Mutations in a nanobody modelled against a bacterial DUF4242 domain-containing protein

Starting nanobody: QVQLVESGGGSVQAGGSLRLSCAASGNILSLFLVGWFRQAPGKEREGVAALLTRVRSPYYADSVKGRFTVSLDNAKNTVYLQMNSLKPEDTALYYCAAMKAVPGFDWEDEEYYDYWGQGTQVTVSA

Target: MAQDGLQTFVIERPIPGVGSFPLARKEGISRASNAAIAQMEGKVEWVHSYLTEVGTVCIYRATDEGQIADHAQLAGAPLGPITAVDRVLPD

A model of the two together, with the target as the first chain:
């Protein structure tokens, strides 16, 4: 359990061809996401995202799954499966 | 099926101000991005400003930054472009345009905008 009250989530977003989008289009995705996060009072935190030819795999921290859905609505982001991360494999 | 109607254009002396309005049919928050474009005679249409409606985050072209302000009045279903310190080179036909939510966009690229108004003329005399 994280001390800051945030859990880690893996979010899959179906966005065909996103890995090949022009840079300006990818920057639009980031800008919209960051603007949404800024309004969410620390309830959502972006960690990183992987872009593939079928979509994104995004790692977020959030107080609950509902915040992930609220973020997606604000950011105009598609929302696929949301998987809570129970543990991190130790090194 | 979304209609955009611009108003507020006109003639003004250099250094003056105008406020353009873009009224949307239906809920303006369903339009993810609302942008302003302009086209001067003999030139390509260019992006001027845009607003992410849900988060109220603006974009501006370098040529208008500091002089123009885009804003939203949700109760009136209207996006505004406040144009201050107008210059003769701001003379153009100004269009309102809007994009539904899609993954990714370039705010300056007309290709991402689904709905367009008819345009309103702004003329700035020296």

The starting design sat on a largely helical surface of the target, with residues numbered sequentially along each chain. Its CDR2 lay against target Arg31, Ala32, Ala35, Ala36, Gln39, Gln73 and Leu74. CDR3 reached target Ile15, Ala24, Arg25, Gly28 and Pro78, while CDR1 touched target Ala75 and Gly76. All structures were computed, not measured, and each effect was judged by comparing predicted interfaces. Every variant was built from and compared with the current lead, initially the starting design.

(1) Glycine 104 to aspartate was paired with tyrosine 112 to aspartate, both in CDR3. Gly104 had grazed target Arg25 and Ile29, and Tyr112 had rested against Arg25. Predicted binding was sharply reduced. The nanobody could not be placed reliably, perhaps because position 104 lacked room for a side chain or because the aromatic ring was missed.

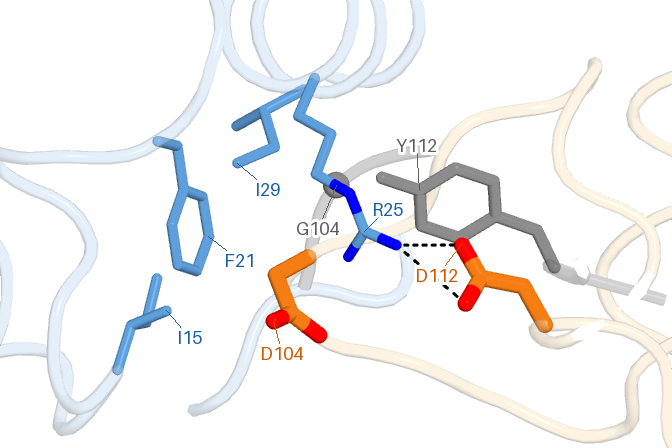
Aspartates 104 and 112 with target Ile15, Phe21, Arg25 and Ile29; close-ups show old side chains gray, new ones orange and target residues blue. The close-ups each come from a single predicted structure, whose polar contacts are dashed; only those that persist from model to model count as bonds in the text.

(2) The mutations were arginine 54 to lysine and proline 103 to leucine. Arg54 had hydrogen-bonded to the backbone of target Gln73; Pro103 had lain against target Ile15 and Pro78, its backbone bonded to target Arg25. The modelled interface deteriorated greatly. Leu103 kept those contacts, but the shorter Lys54 only brushed Gln73 and neighbouring Leu74, and binder Pro58 lost a backbone hydrogen bond to target Arg31. The missing Gln73 bond plausibly contributed.

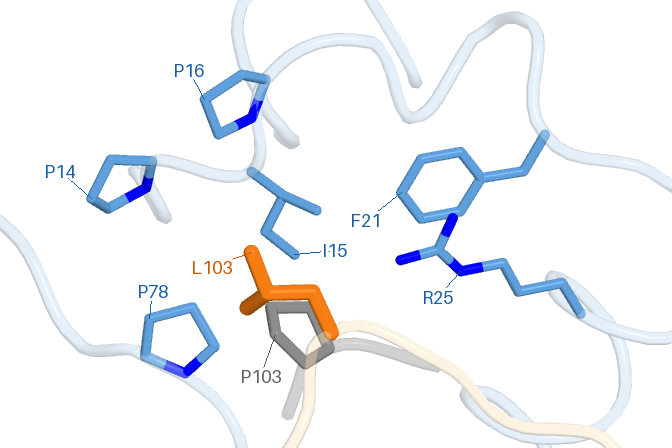
Proline 103 to leucine, with target Ile15, Phe21, Arg25 and Pro78.

(3) Phenylalanine 32 to isoleucine accompanied proline 103 to isoleucine. Phe32, in CDR1, had covered target Ala75 and Gly76, and Pro103 had touched target Ile15, Arg25 and Pro78. The pair was expected to reduce affinity. Ile32 scarcely reached Gly76, while Ile103 exchanged Pro78 for target Phe21, suggesting that hydrophobicity alone did not reproduce proline's fit.

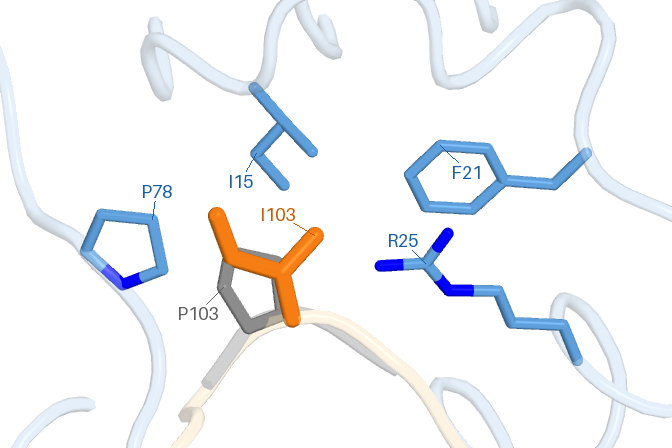
Proline 103 to isoleucine, with target Ile15, Phe21, Arg25 and Pro78.

(4) This variant combined lysine 100 to glutamate with alanine 101 to leucine, at CDR3 positions lacking stable target contacts. Predicted binding was improved, and the variant became the current lead. Leu101 reached target Gly76, whose lack of a side chain leaves its backbone accessible. That contact may have helped, as may the charge reversal, although Glu100 formed no lasting contact. Binder Pro58 lost its bond to target Arg31, which thus appeared dispensable.

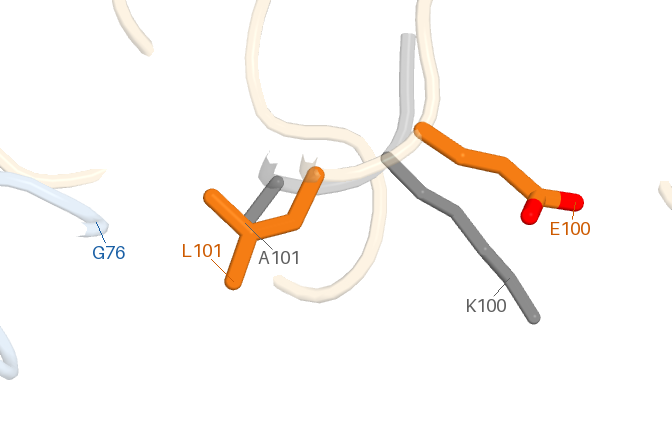
Glutamate 100 and leucine 101, with target Gly76.

(5) Serine 57 to histidine was combined with tyrosine 112 to arginine. Ser57 had skimmed target Ala35, and Tyr112 had leaned on target Arg25. A large loss of affinity was predicted. His57 made fuller contact with Ala35, but Arg112 brought a positive charge close to Arg25, probably replacing favourable packing with repulsion.

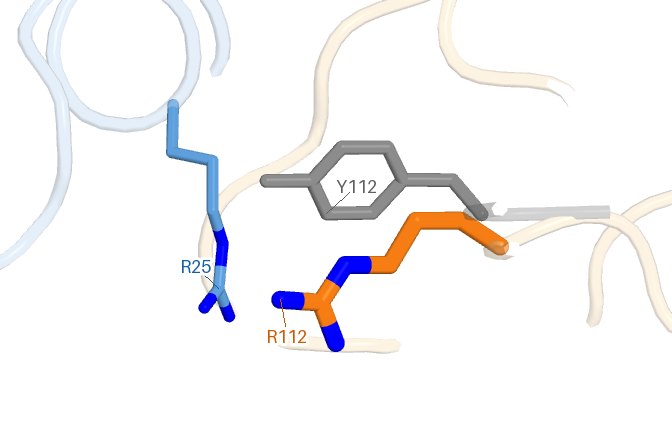
Tyrosine 112 to arginine, with target Arg25.

(6) Proline 103 to tyrosine and phenylalanine 105 to glutamine altered residues that had lain on target Ile15 and Pro78, and on target Gly28, respectively. The modelled interface deteriorated severely, leaving no dependable pose. Tyrosine may have been too bulky, and glutamine a poor substitute for a flat ring over a helical glycine.

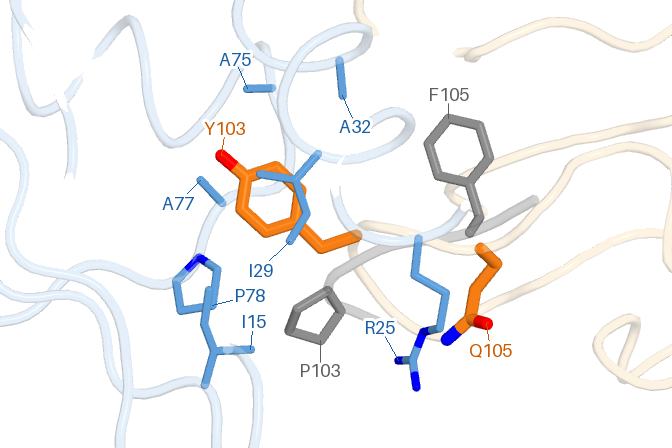
Tyrosine 103 and glutamine 105, with target Ile15, Arg25, Ile29 and Pro78.

(7) Phenylalanine 32 to leucine came with proline 103 to arginine. The old residues had contacted target Ala75 and Gly76, and target Ile15, Arg25 and Pro78, respectively. Predicted binding fell steeply, and the pose became uncertain. A long, positive side chain probably suited neither the nonpolar patch nor the adjacent Arg25.

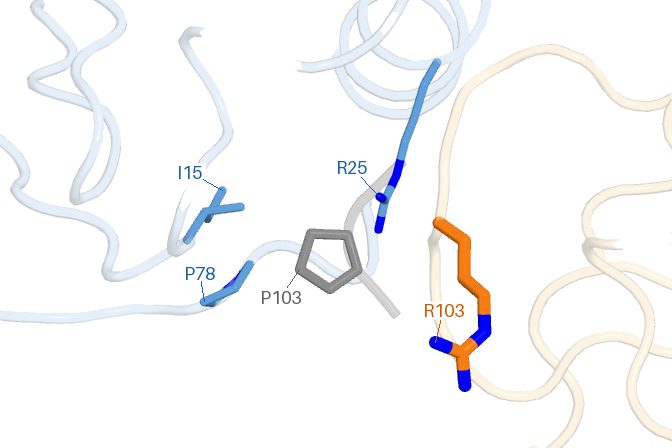
Proline 103 to arginine, overlaid on the lead's pose, with target Ile15, Arg25 and Pro78.

(8) The mutations were phenylalanine 105 to tyrosine and tryptophan 107 to tyrosine. Phe105 had covered target Gly28, whereas Trp107 had no persistent target contact. Together they were expected to reduce affinity greatly. Tyr105 still covered Gly28 and Tyr107 lightly touched target Arg31, so the contacts did not explain the loss.

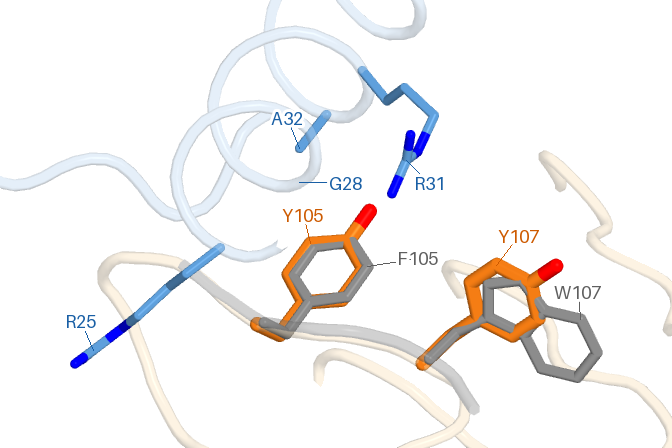
Tyrosines 105 and 107, with target Arg25, Gly28, Arg31 and Ala32.

(9) Leucine 101 to histidine was paired with proline 103 to aspartate. Leu101 had rested on target Gly76, and Pro103 on target Ile15 and Pro78. Predicted binding was reduced. His101 lost steady contact, and Asp103 kept only the backbone bond to target Arg25. Lost packing at either position could have been responsible.

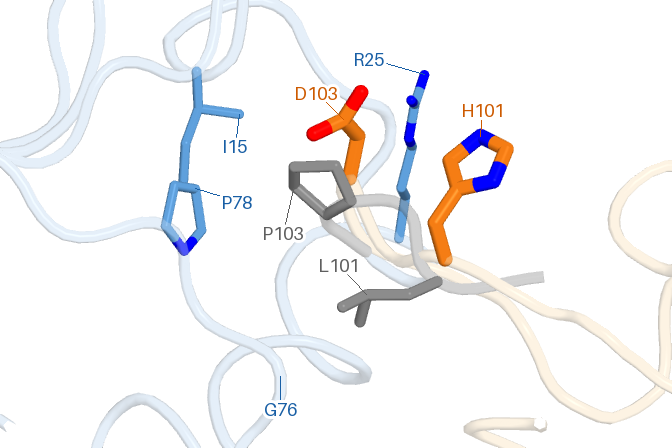
Histidine 101 and aspartate 103, with target Ile15, Arg25, Gly76 and Pro78.

(10) Valine 55 to proline accompanied leucine 101 to tyrosine. Val55 had nestled among target Ala35, Ala36, Gln39 and Leu74, its backbone hydrogen-bonded to Gln39; Leu101 had touched target Gly76. The modelled interface deteriorated drastically, with no trustworthy placement. Proline lacks an amide hydrogen and restricts the backbone, so it may have disrupted CDR2, although the tyrosine could also have contributed.

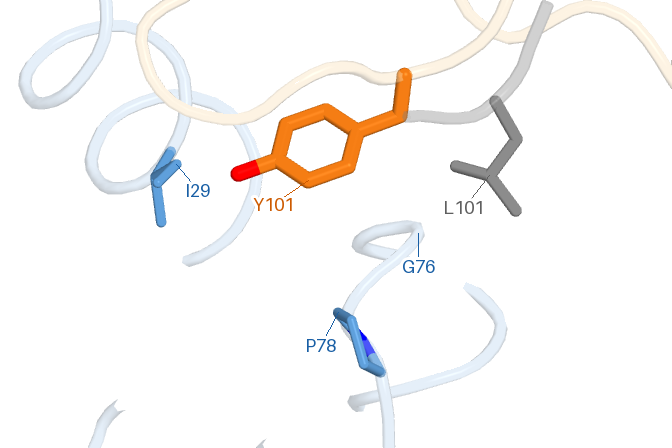
Leucine 101 to tyrosine, overlaid on the lead's pose, with target Ile29, Gly76 and Pro78.

(11) Arginine 54 to glutamine and tyrosine 59 to histidine changed CDR2 residues that had, respectively, bonded to target Gln73 and lain against target Arg31. Predicted binding was much reduced, and no reliable pose emerged. Like lysine, glutamine may have been unable to replace arginine's hydrogen bond, but its effect was inseparable from that of His59.

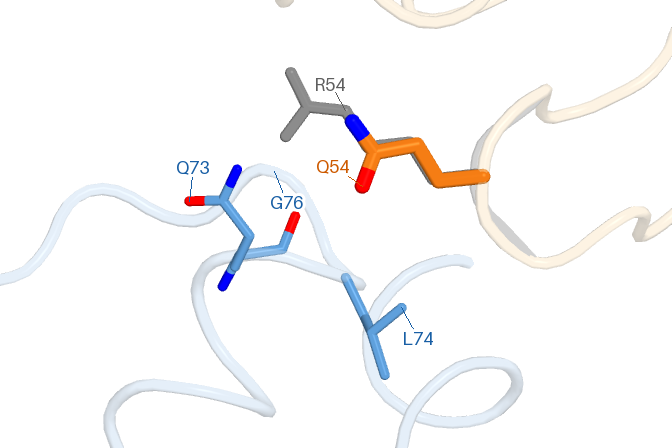
Arginine 54 to glutamine, overlaid on the lead's pose, with target Gln73, Leu74 and Gly76.

(12) Proline 103 to aspartate was next combined with glycine 104 to arginine. Pro103 had sat on target Ile15 and Pro78, with Gly104 just reaching target Arg25 and Ile29. Expected affinity dropped sharply, and the placement was doubtful. Asp103 had retained a pose in variant 9, suggesting that Arg104 added crowding or repulsion.

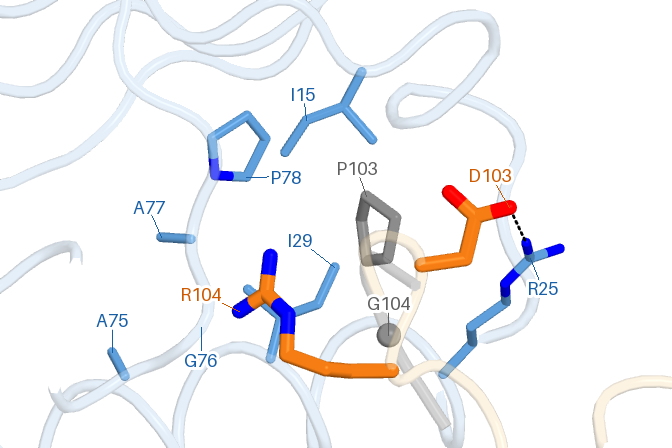
Aspartate 103 and arginine 104, with target Ile15, Arg25, Ile29 and Pro78.

(13) Tyrosine 59 to histidine came with leucine 101 to phenylalanine, replacing residues that had contacted target Arg31 and Gly76, respectively. The modelled interface deteriorated greatly and gave no credible pose. Either mutation could have been responsible, since His59 and a large ring at 101 had each appeared in an earlier steep decline.

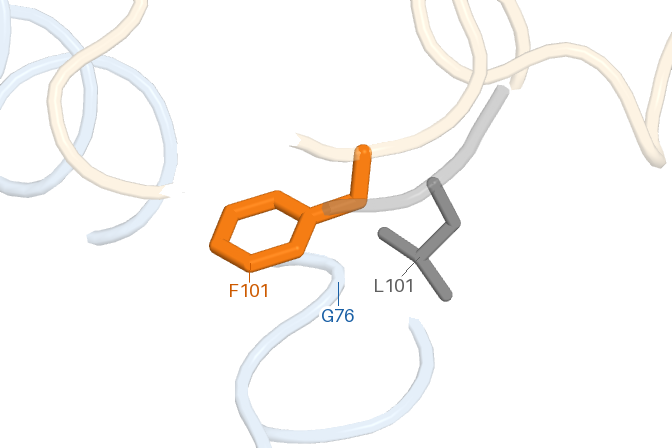
Leucine 101 to phenylalanine, overlaid on the lead's pose, with target Gly76.

(14) The mutations were leucine 101 to threonine and glycine 104 to serine. Leu101 had lain on target Gly76, and Gly104 had brushed target Arg25 and Ile29. Predicted binding was greatly reduced, leaving the pose unresolved. Even serine may have been too large at 104, or the loop may have needed glycine's backbone freedom; a cost from Thr101 remained possible.

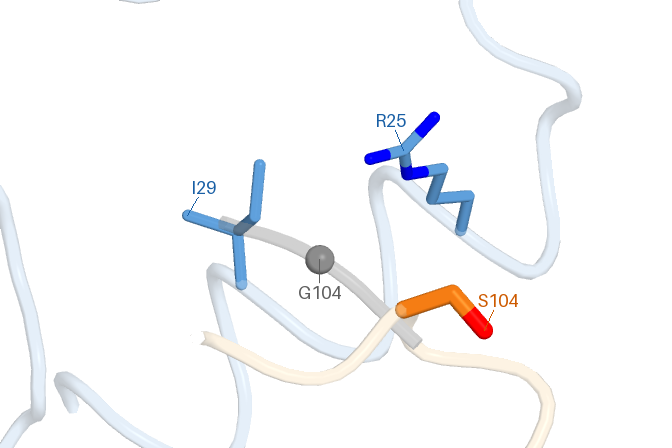
Glycine 104 to serine, overlaid on the lead's pose, with target Arg25 and Ile29.

(15) Glycine 104 to tryptophan was paired with tyrosine 112 to glutamine. Both old residues had met target Arg25, the glycine only lightly. The combination was expected to reduce affinity substantially. No convincing pose was found, consistent with crowding at 104, loss of the ring at 112, or both.

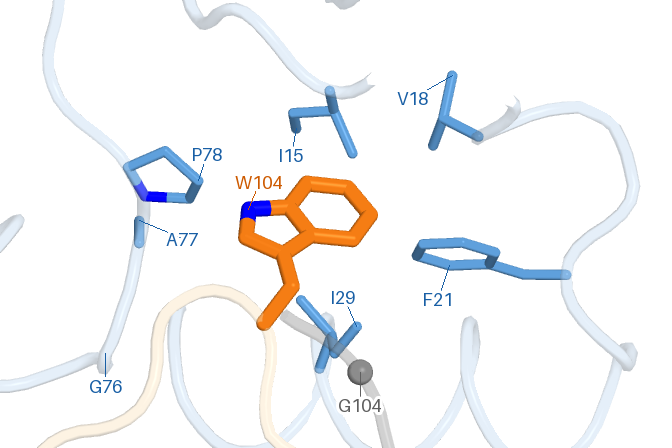
Glycine 104 to tryptophan, with target Ile15, Phe21, Ile29 and Pro78.

(16) Phenylalanine 32 to histidine accompanied serine 57 to asparagine. Phe32 had covered target Ala75 and Gly76, and Ser57 had grazed target Ala35. Predicted binding was essentially unchanged, and the current lead was retained. His32 only skimmed target Ala32 and Ala75, and binder Leu101 lost Gly76. Asn57 settled against Ala35 and binder Pro103 gained target Ile29, so gains may have offset losses.

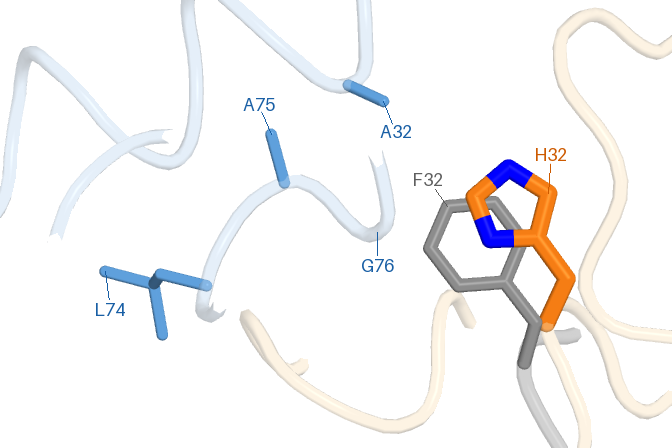
Phenylalanine 32 to histidine, with target Ala32, Leu74, Ala75 and Gly76.

(17) Phenylalanine 32 to leucine was combined with tyrosine 59 to valine. The rings had rested on target Ala75 and Gly76, and on target Arg31, respectively. The modelled interface improved, making this the current lead. Leu32 and Val59 touched Ala75 and Arg31 only lightly, but binder Leu52 and Phe105 now both lay against Arg31. Smaller side chains may have let these neighbours settle closer. The result also pointed to Arg103 as the likelier problem in variant 7.

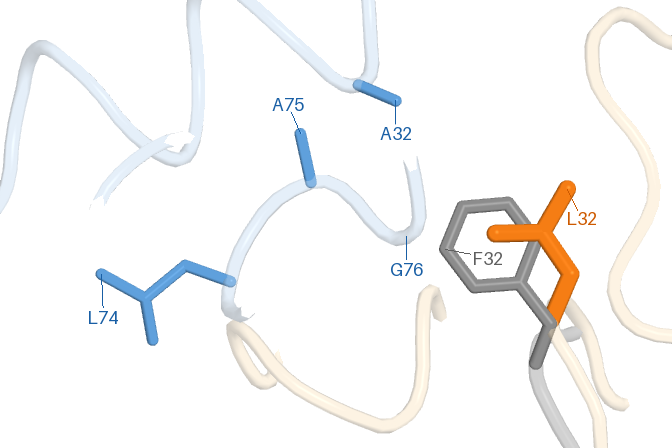
Phenylalanine 32 to leucine, with target Ala32, Leu74, Ala75 and Gly76.

(18) The mutations were arginine 56 to aspartate and leucine 101 to asparagine. Arg56 had lacked a stable target contact, and Leu101 had lain on target Gly76. The pair was expected to enhance affinity and was carried forward. Asp56 brushed target Gln39, while Asn101, similar in shape to leucine, kept the Gly76 contact. A polar amide may suit that exposed backbone, but the contacts offered no clear explanation.

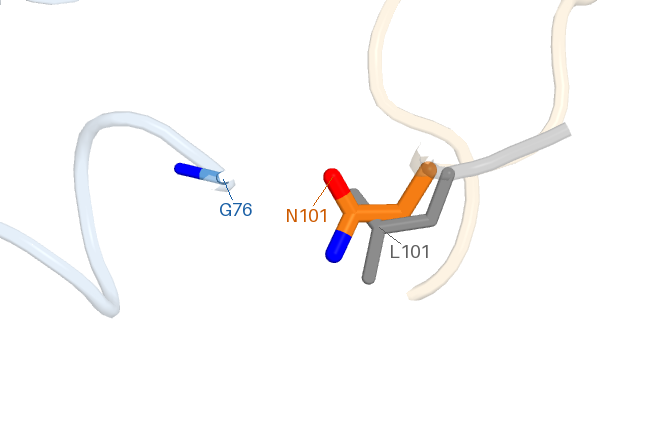
Leucine 101 to asparagine, with target Gly76.

Variant 18 was the best design overall, with a confidently modelled interface and predicted binding far better than at the start. It carried Leu32, Asp56, Val59, Glu100 and Asn101.

Final nanobody: QVQLVESGGGSVQAGGSLRLSCAASGNILSLLLVGWFRQAPGKEREGVAALLTRVDSPVYADSVKGRFTVSLDNAKNTVYLQMNSLKPEDTALYYCAAMENVPGFDWEDEEYYDYWGQGTQVTVSA

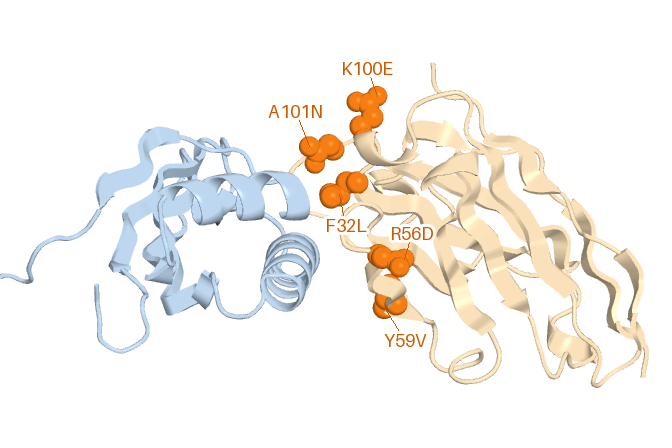
The final complex, with the target pale blue, the binder pale orange and side chains differing from the start as orange spheres.

Because mutations came in pairs, individual preferences remained inferences. In CDR2, the predictions favoured Arg54 bonding to the backbone of target Gln73, and compact, nonpolar Val55 among target Ala35, Ala36, Gln39 and Leu74. In CDR3, they favoured Pro103 against target Ile15 and Pro78, glycine at 104, Phe105 over target Gly28 and Tyr112 against target Arg25. Binder Leu52, Val59 and Phe105 together provided nonpolar packing around target Arg31.

Predicted gains came with smaller aliphatic residues at binder positions 32 and 59, acidic residues at 56 and 100, and leucine or asparagine at 101 against target Gly76. The predictions argued against replacing Arg54, Pro103, Phe105 or Tyr112, and against any side chain at 104, proline at 55, histidine at 59, rings at 101 and positive charge near target Arg25.